The target was aminodeoxychorismate lyase from Aquificota: MKEVITLNGKRFLNKKILRTLMYGEGVFETFRYNGKLPKFIEKHYSRLKKGAQVLDIPVISLEDYIKFIEDSVKQLKEKDLYVKTVLTSEGSTYFSEKAENSNLLVIIKPFKPLEEQEIKLTVAPFKVHSSDPLLKIKSTNYTRNILAKRYALKKGCFDAVFLNEKNEITETSSANIFWVRGKYLYTPSLECGLLNGITRQFVIEKAKEEGFVVVEGRFYLNDVKNSDMIFITNSLNGIIKVSSIV

The starting binder was a nanobody, numbered sequentially along its chain: EVQLLESGGGLVQPGGSLRLSCAASGFNISRAFMSWVRQAPGKGPEWVSGIMGFFGLKYYARSVKGRFTISRDNSKNTLYLQMNSLRAEDTAVYYCARHPDGAGFYDYDDDFDYRGQGTLVTVSS

Co-folded model of the target and the binder:
């Protein structure tokens, strides 16, 4: 096969991450490791596996997933760690061909807690489409999220809320969104185009157990702004209260 | 047996402060959605503030936000409402309430007001 790949003019032979690099063809999970795997490690694995199946990336076993994480975290002394796992796509340079293999990239660093007790959101300057299958997987094709997050930071906000083509609220660049009015807990339904976050699922479950009326539905920005409390959720930071959406 | 005993009410001048207490027994307040509800003379009940059981998130009616603070002491199984910058319109009997547990078949149970006898707060110049 006649193909040459160079990096700064020198031969580049590492194909283990190449499709992920070129096409965003990879799936990832981020969580906190505080001396032990997170409670929901199997849900993280299941979501990784489902996303890999959508992208036709060969999956690894749960046992290997856990082993690679644990082998990696041993290499730092700190007990409280940020962990990102990326299942990479290895294969042909032609974008239309499937991954031939996969590899698990693990990034670990000391966990840095969010210092703010409340944060501000803005509205992203572009919309998503509710039928986009990439909204339902946690892929490395993440530049939309990066652009929205950076826009929010420039406006003095923590993050940006996406609206879909019907102007329905969906999620932020990094989190699911909830709001409360009395005993009612609201969150956008998955049909709006959003990731079904693991913390989102846990919040819904616990709120129902406590007697909240949980409403998953189609909502507009004003529904959120007129609430008693707004918060966002992800697996790394848990729950973060929102002071305003500007 | 579930019991809720409110205390700490009284007469206070506008701009003053009071702290209400609600001693709970028969259940664990750290696992229950708890609220303060008030009823002014001649009016219906008004929800004031709530705290989520598991997550501990606090929230408030617009009329009291910034002035009232809900809290709990799980070791004493006690709910509190710190009321600052009191106004005449805050005059009411204040009740501590537990919302019913459960999602499944009991989500439609409207009888979720396990509440005490209340404590009277009078804000008068």
């Amino acid at each position: 096969m006649k193909e040459v790949i160079t990096l700064n003019g020198k031969r580049f032979l590492n194909k283990k991450i190449l499709r992920t690099l070129m096409y965003g063809e990879g799936v990832f999970e981020t969580f906190r490791y505080n001396g032990k795997l997170p409670k929901f490690i199997e849900k993280h694995y299941s979501r990784l596996k489902k996303g890999a199946q959508v992208l036709d990336i060969p999956v690894i076993s749960l046992e290997d997933y856990i082993k690679f994480i644990e082998d990696s975290v041993k290499q730092l002394k700190e007990k409280d760690l940020y962990v990102k796992t990326v299942l990479t796509s290895e294969g042909s340079t032609y974008f239309s061909e499937k991954a031939e293999n996969s590899n698990l990239l693990v990034i670990i660093k000391p966990f840095k807690p969010l210092e703010e007790q409340e944060i501000k959101l803005t509205v992203a300057p572009f919309k998503v489409h509710s039928s986009d299958p990439l909204l339902k997987i946690k892929s490395t094709n993440y530049t939309r999220n990066i652009l929205a997050k950076r826009y929010a930071l420039k406006k003095g906000c923590f993050d940006a809320v996406f609206l879909n083509e019907k102007n329905e609220i969906t999620e932020t660049s990094s989190a699911n969104i909830f709001w409360v009015r009395g005993k009612y807990l609201y969150t956008p339904s998955l049909e709006c185009g959003l990731l079904n976050g693991i913390t989102r699922q846990f919040v819904i479950e616990k709120a129902k157990e406590e007697g909240f009326v949980v409403v998953e539905g189609r909502f507009y920005l004003n529904d959120v702004k007129n609430s008693d409390m707004i918060f966002i959720t992800n697996s790394l930071n848990g729950i973060i209260k929102v002071s305003s959406i500007v | 047996e579930v019991q809720l005993l409110e205390s700490g009410g009284g007469l206070v001048q506008p701009g003053g402060s009071l702290r209400l207490s609600c001693a709970a027994s028969g259940f664990n307040i750290s696992r229950a959605f708890m609220s303060w509800v008030r009823q002014a003379p001649g009016k219906g009940p008004e929800w004031v503030s709530g705290i989520m059981g598991f997550f501990g998130l606090k929230y408030y009616a617009r009329s009291v936000k910034g002035r009232f603070t809900i809290s709990r002491d799980n070791s004493k199984n006690t709910l509190y409402l710190q009321m600052n910058s009191l106004r005449a319109e805050d005059t009411a009997v204040y009740y501590c309430a537990r919302h019913p547990d459960g999602a499944g078949f009991y989500d439609y149970d409207d009888d979720f007001d396990y509440r005490g006898q209340g404590t009277l707060v009078t804000v008068s110049s």

All structures and effects on binding came from computational predictions of the interface, not from measurement.

## Variant 1: K58T + A103S

Binder K58, in CDR2, hydrogen-bonded through its backbone to target K241, while A103, in CDR3, grazed target K208. Carrying K58T + A103S, the binder was predicted to bind worse than the parent sequence, which was retained. The variant could not be placed confidently on the target, so its contacts offered no explanation.

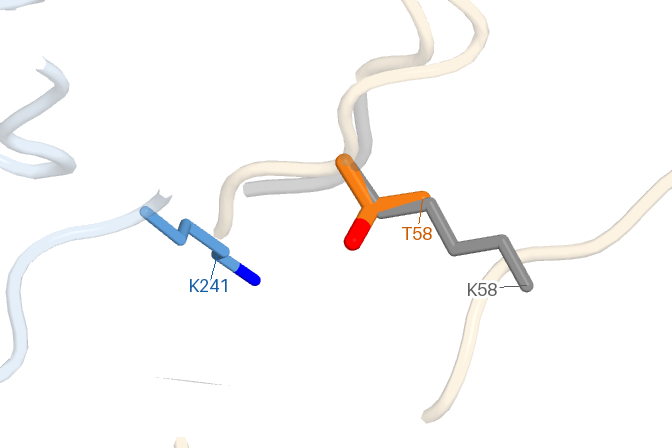
K58T near target K241, with the old side chain gray, the new one orange and the target blue. Throughout, dashed lines are the polar contacts of just the one model drawn; the text counts only contacts that most of the models share.

## Variant 2: F55G

Binder F55, in CDR2, lay against target F202, V203, K206 and I239. The F55G variant was a better predicted binder and became the parent sequence. Glycine only brushed target I239, but binder F54 traded target F202 for V203, A207 and E210. In this background, removing one ring probably let its neighbor settle against the target helix.

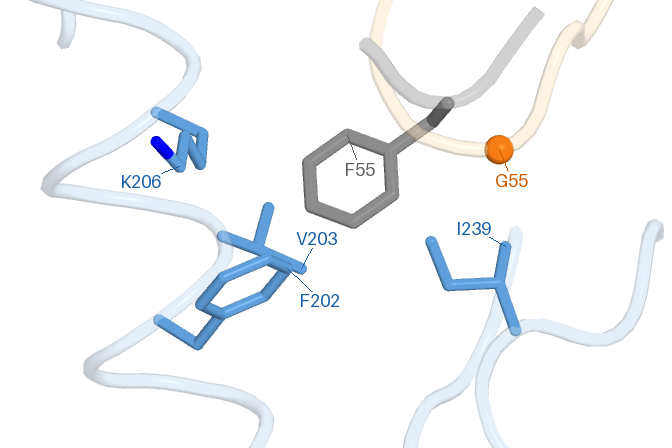
F55G with target F202, V203, K206 and I239.

## Variant 3: D101G + A103S + Y106D

In CDR3, D101 and A103 lightly touched target E209 and K208, respectively, and Y106 had no stable contact. Under these mutations, predicted binding was better, and all were kept. G101 skimmed target K208 through G211, S103 and D106 made no lasting contact, and binder R62 gained packing and a hydrogen bond with target N226. Removing an acid near target E209 and E210 may have eased repulsion, although D101G was not tested alone.

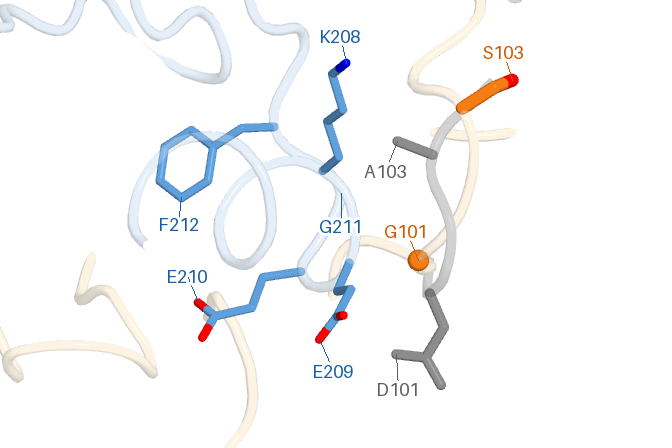
D101G + A103S with target residues K208 through F212.

## Variant 4: G53Y + G55S + P100D

In CDR2, the G53 backbone hydrogen-bonded to target E210 and G55 grazed target I239; P100, in CDR3, brushed target E210 and G211. Carrying these mutations, the binder was impaired in predicted binding, and they were dropped. Y53 kept the bond and added packing against E210, but binder F54 and L57 lost target F212 and F231, respectively. The changes may have disturbed the hydrophobic fit of CDR2.

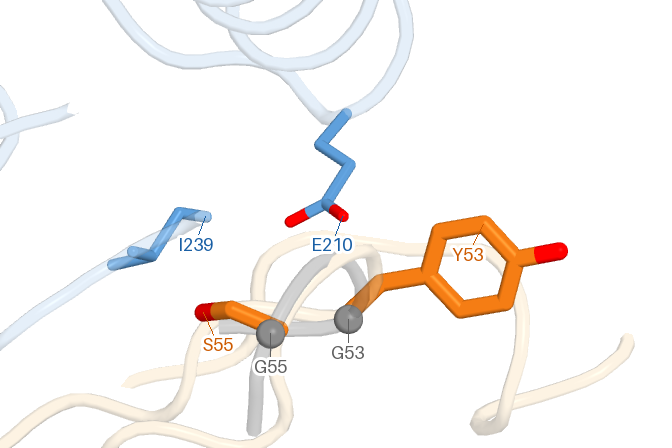
G53Y + G55S with target E210 and I239.

## Variant 5: F54D + G102A

Binder F54 rested against target V203, K206, A207, E210, F212 and I239, while G102, in CDR3, shared a backbone hydrogen bond with target K208. Carrying F54D + G102A, the binder was predicted to bind far worse than the parent sequence, which stayed. No reliable pose emerged. Replacing a ring with an acid in a largely hydrophobic site beside target E210 was a plausible cause, though G102A could have contributed.

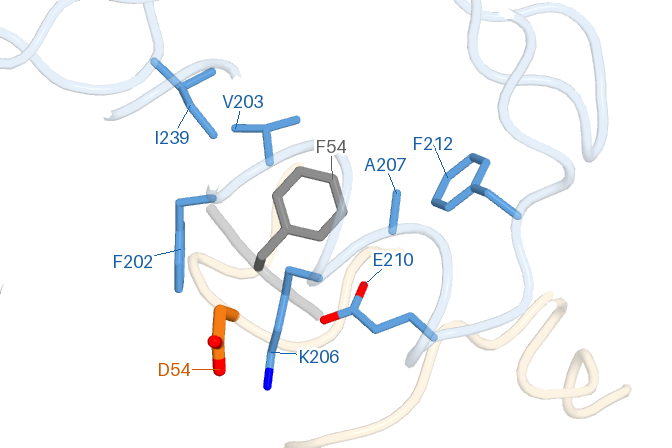
F54D with target F202, V203, K206, A207, E210, F212 and I239.

## Variant 6: L57Y + H99D

L57, in CDR2, contacted target strand residues M229, F231 and I239, and H99, in CDR3, lay against target G211. This variant was a far worse predicted binder than the parent sequence and was discarded. The pose shifted: Y57 reached target K241 instead of F231, D99 made only glancing contacts, and binder K58 lost its bond to K241. Tyrosine may have been too bulky, or aspartate unwelcome near target E210.

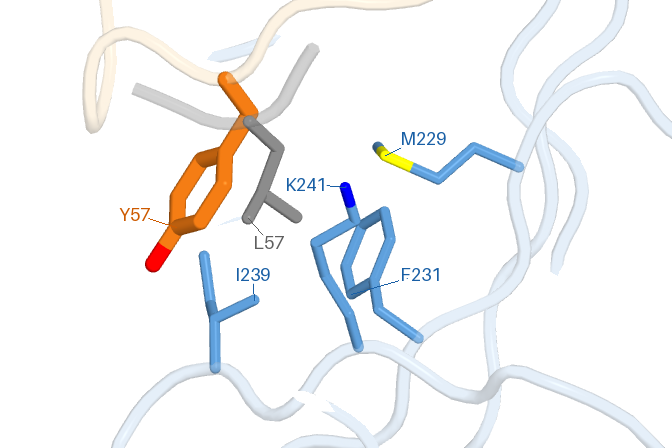
L57Y with target M229, F231, I239 and K241.

## Variant 7: D109Y

Binder D109, in CDR3, had no consistent contact with the target. Under D109Y, computed binding was worse, and the parent sequence stood. Tyrosine merely grazed target K183, and binder R62 lost its packing against target N226. The ring apparently found little to rest on in this arrangement of the loop.

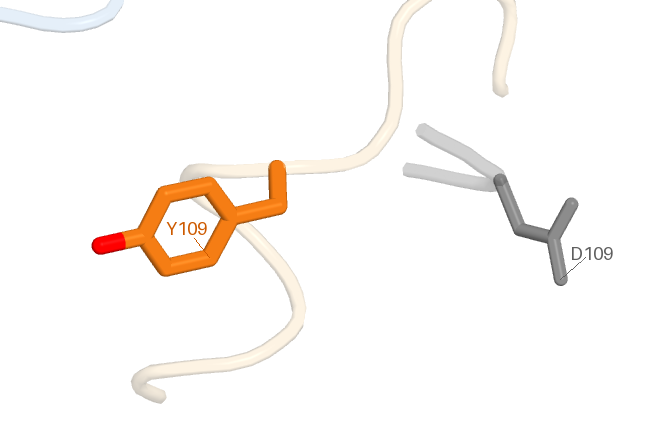
D109Y, with the old binder laid onto the new pose and no target residue near enough to draw.

## Variant 8: L57I + P100G + G104D

Binder L57 sat against target M229, F231 and I239; in CDR3, P100 brushed target E210 and G211, and G104 had no stable partner. Carrying these mutations, the binder was impaired in modelled binding, so none was kept. I57 exchanged target F231 for K241, while G100 and D104 gained nothing. Both replacements at position 57 had lost F231, suggesting that leucine's shape suited this patch, but neither was tested alone.

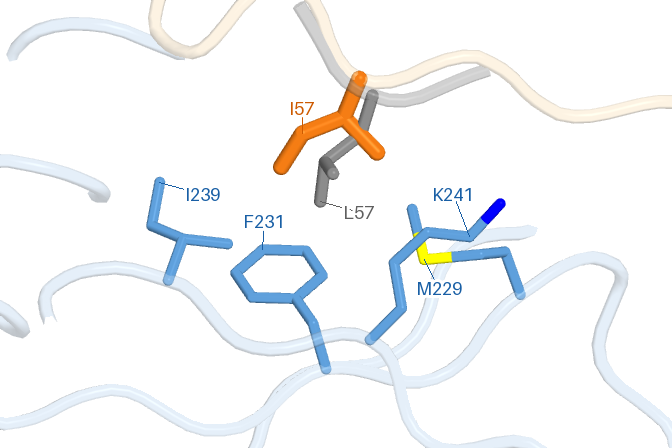
L57I with target M229, F231, I239 and K241.

## Variant 9: F33G + Y108P

F33, in CDR1, pressed against target K183, E210 and F212, whereas Y108, in CDR3, made no lasting contact. Carrying F33G + Y108P, the binder was predicted to bind better and became the parent sequence. G33 formed a backbone hydrogen bond with target E210, and P108 grazed target Y184. Binder H99 and P100 gained packing against target F212 and K183, respectively, and binder G101 bonded to the backbone of target G211. Losing the F33 ring may have made room for CDR3, while proline may have stiffened that loop.

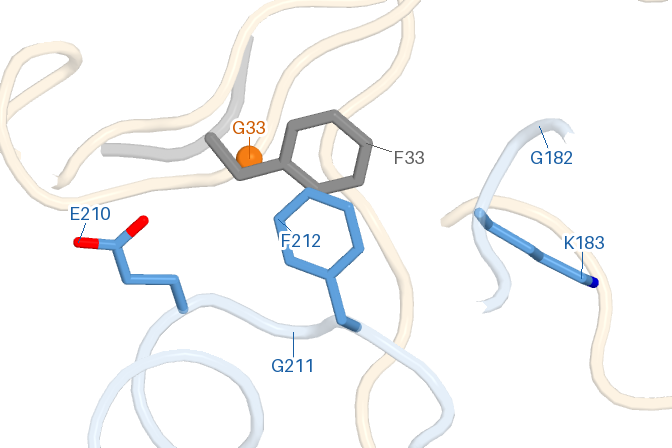
F33G with target G182, K183, E210, G211 and F212.

## Variant 10: A32L + P108S

A32, in CDR1, lightly touched target E210, as binder P108 did target Y184. The A32L + P108S variant was a worse predicted binder than the parent sequence and was set aside. L32 leaned on E210 and binder D111 gained a salt bridge with target K183, but S108 lost contact and binder G101 lost its backbone bond. A less well-ordered CDR3 may have outweighed the gains.

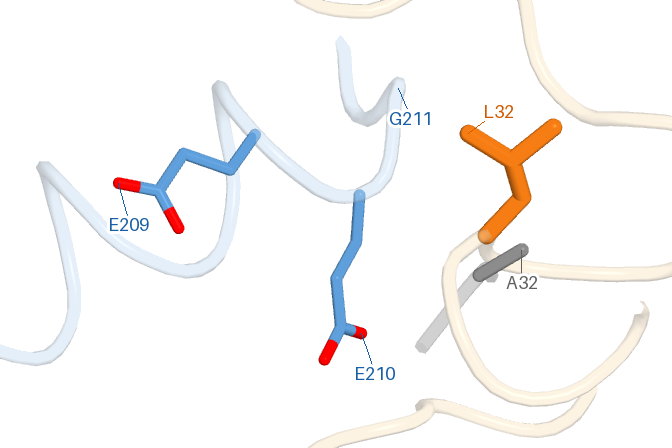
A32L with target E209, E210 and G211.

## Variant 11: G55F

Binder G55 by now had no stable target contact, and G55F restored the starting residue. Under this mutation, predicted binding was better, and it was carried forward. F55 again covered target F202, V203, K206 and I239, while binder F54 returned to F202. The contacts largely reversed those of variant 2, so they did not explain why both directions helped. The intervening CDR1 and CDR3 mutations presumably changed which arrangement fitted best.

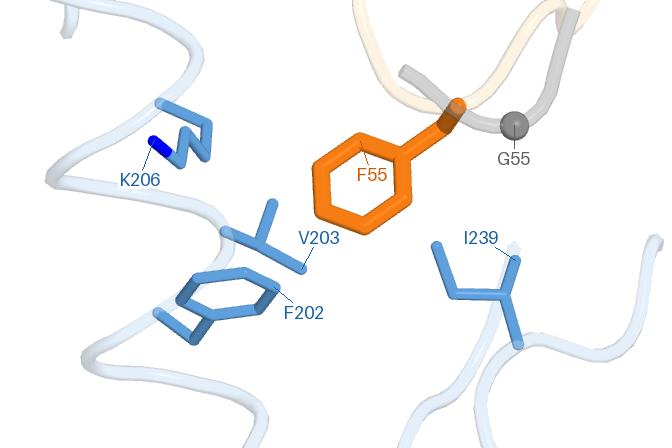
G55F with target F202, V203, K206 and I239.

## Variant 12: F54Y + D109Y

Binder F54 contacted target F202 and K206 and bonded through its backbone to E210; binder D109 still lacked a partner. Carrying F54Y + D109Y, the binder was improved in predicted binding and became the parent sequence. Y54 preserved those contacts. Y109 lay against target R181, G182 and D228 and hydrogen-bonded to R181 and D228, while binder D106 and P108 gained backbone bonds. Unlike in variant 7, CDR3 seemed positioned to use tyrosine's ring and hydroxyl, although a contribution from F54Y could not be excluded.

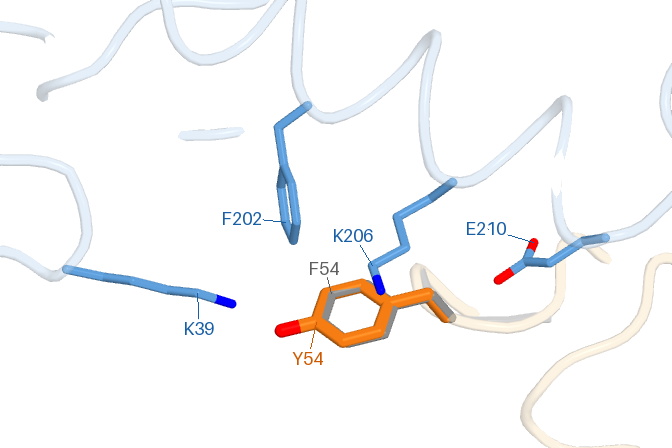
F54Y with target K39, F202, K206 and E210.

## Variant 13: P108H

Binder P108 rested against target R181 and Y184 and shared a backbone hydrogen bond with target K183. Carrying P108H, the binder was expected to bind worse than the parent sequence, so proline stayed. H108 held no lasting contact, and binder Y109 lost target R181 and G182. Proline's constrained backbone had probably helped position its neighbor.

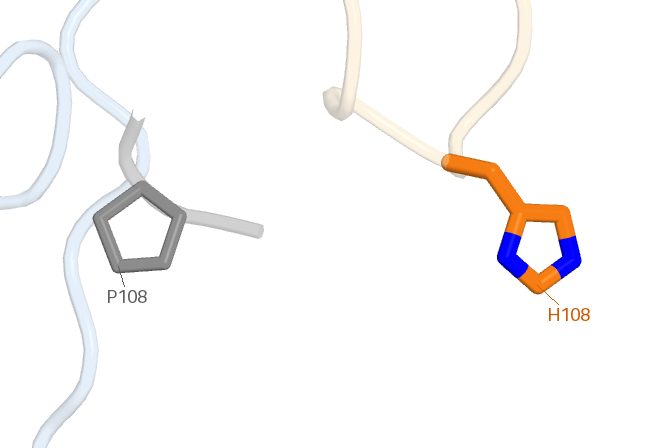
P108H, with the old binder laid onto the new pose and no target residue near enough to draw.

## Variant 14: Y59I + G101V

Y59, in CDR2, contacted target V180, G182, F212, D228 and M229 and hydrogen-bonded to the G182 backbone; binder G101 bonded to target G211. This variant was a worse predicted binder than the parent sequence and was not kept. I59 lost G182 and F212, V101 lost its bond, and binder K58 lost its bond to target K241. Isoleucine lacked tyrosine's reach and hydroxyl, and valine may have distorted CDR3; either could have been responsible.

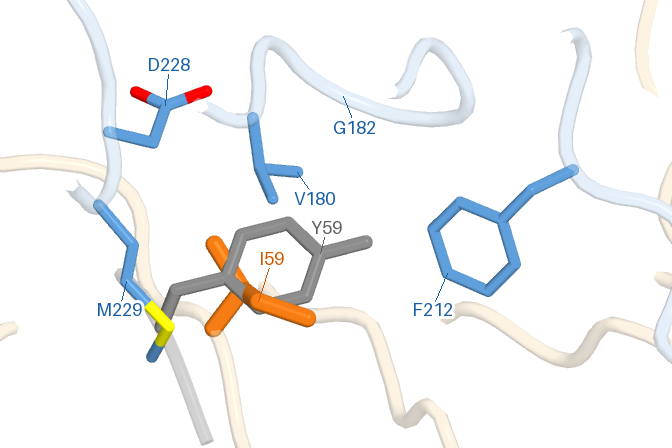
Y59I with target V180, G182, F212, D228 and M229.

## What the predictions favored

The best design was variant 12, predicted to bind far better than the start, with a confidently modelled interface. It carried F33G + F54Y + D101G + A103S + Y106D + Y108P + D109Y.

Its sequence was: EVQLLESGGGLVQPGGSLRLSCAASGFNISRAGMSWVRQAPGKGPEWVSGIMGYFGLKYYARSVKGRFTISRDNSKNTLYLQMNSLRAEDTAVYYCARHPGGSGFDDPYDDFDYRGQGTLVTVSS

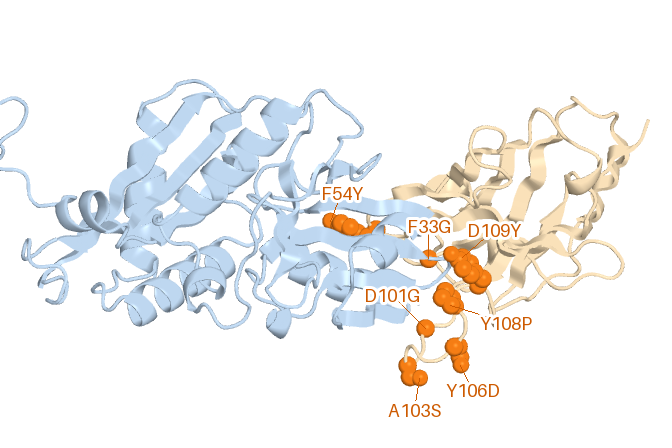
The final complex, with the target pale blue, the binder pale orange and side chains differing from the start as orange spheres.

The predictions favored a largely hydrophobic CDR2: aromatic rings at binder positions 54 and 55 against the target helix bearing F202 and K206, leucine at 57 against target M229, F231 and I239, and tyrosine at 59 reaching target G182. Binder glycines 33, 53 and 101 supplied backbone bonds to target E210 and G211, as binder K58 did to target K241. In CDR3, proline at 108 and tyrosine at 109 engaged target R181 through Y184 and D228.

The predictions disfavored variants with acids at binder positions 54, 99 or 100, substitutes for L57 or Y59, or loss of P108, though only the last was tested alone. Preferences at 55 and 109 depended on the surrounding sequence, so a residue disfavored in one background could be favored in another.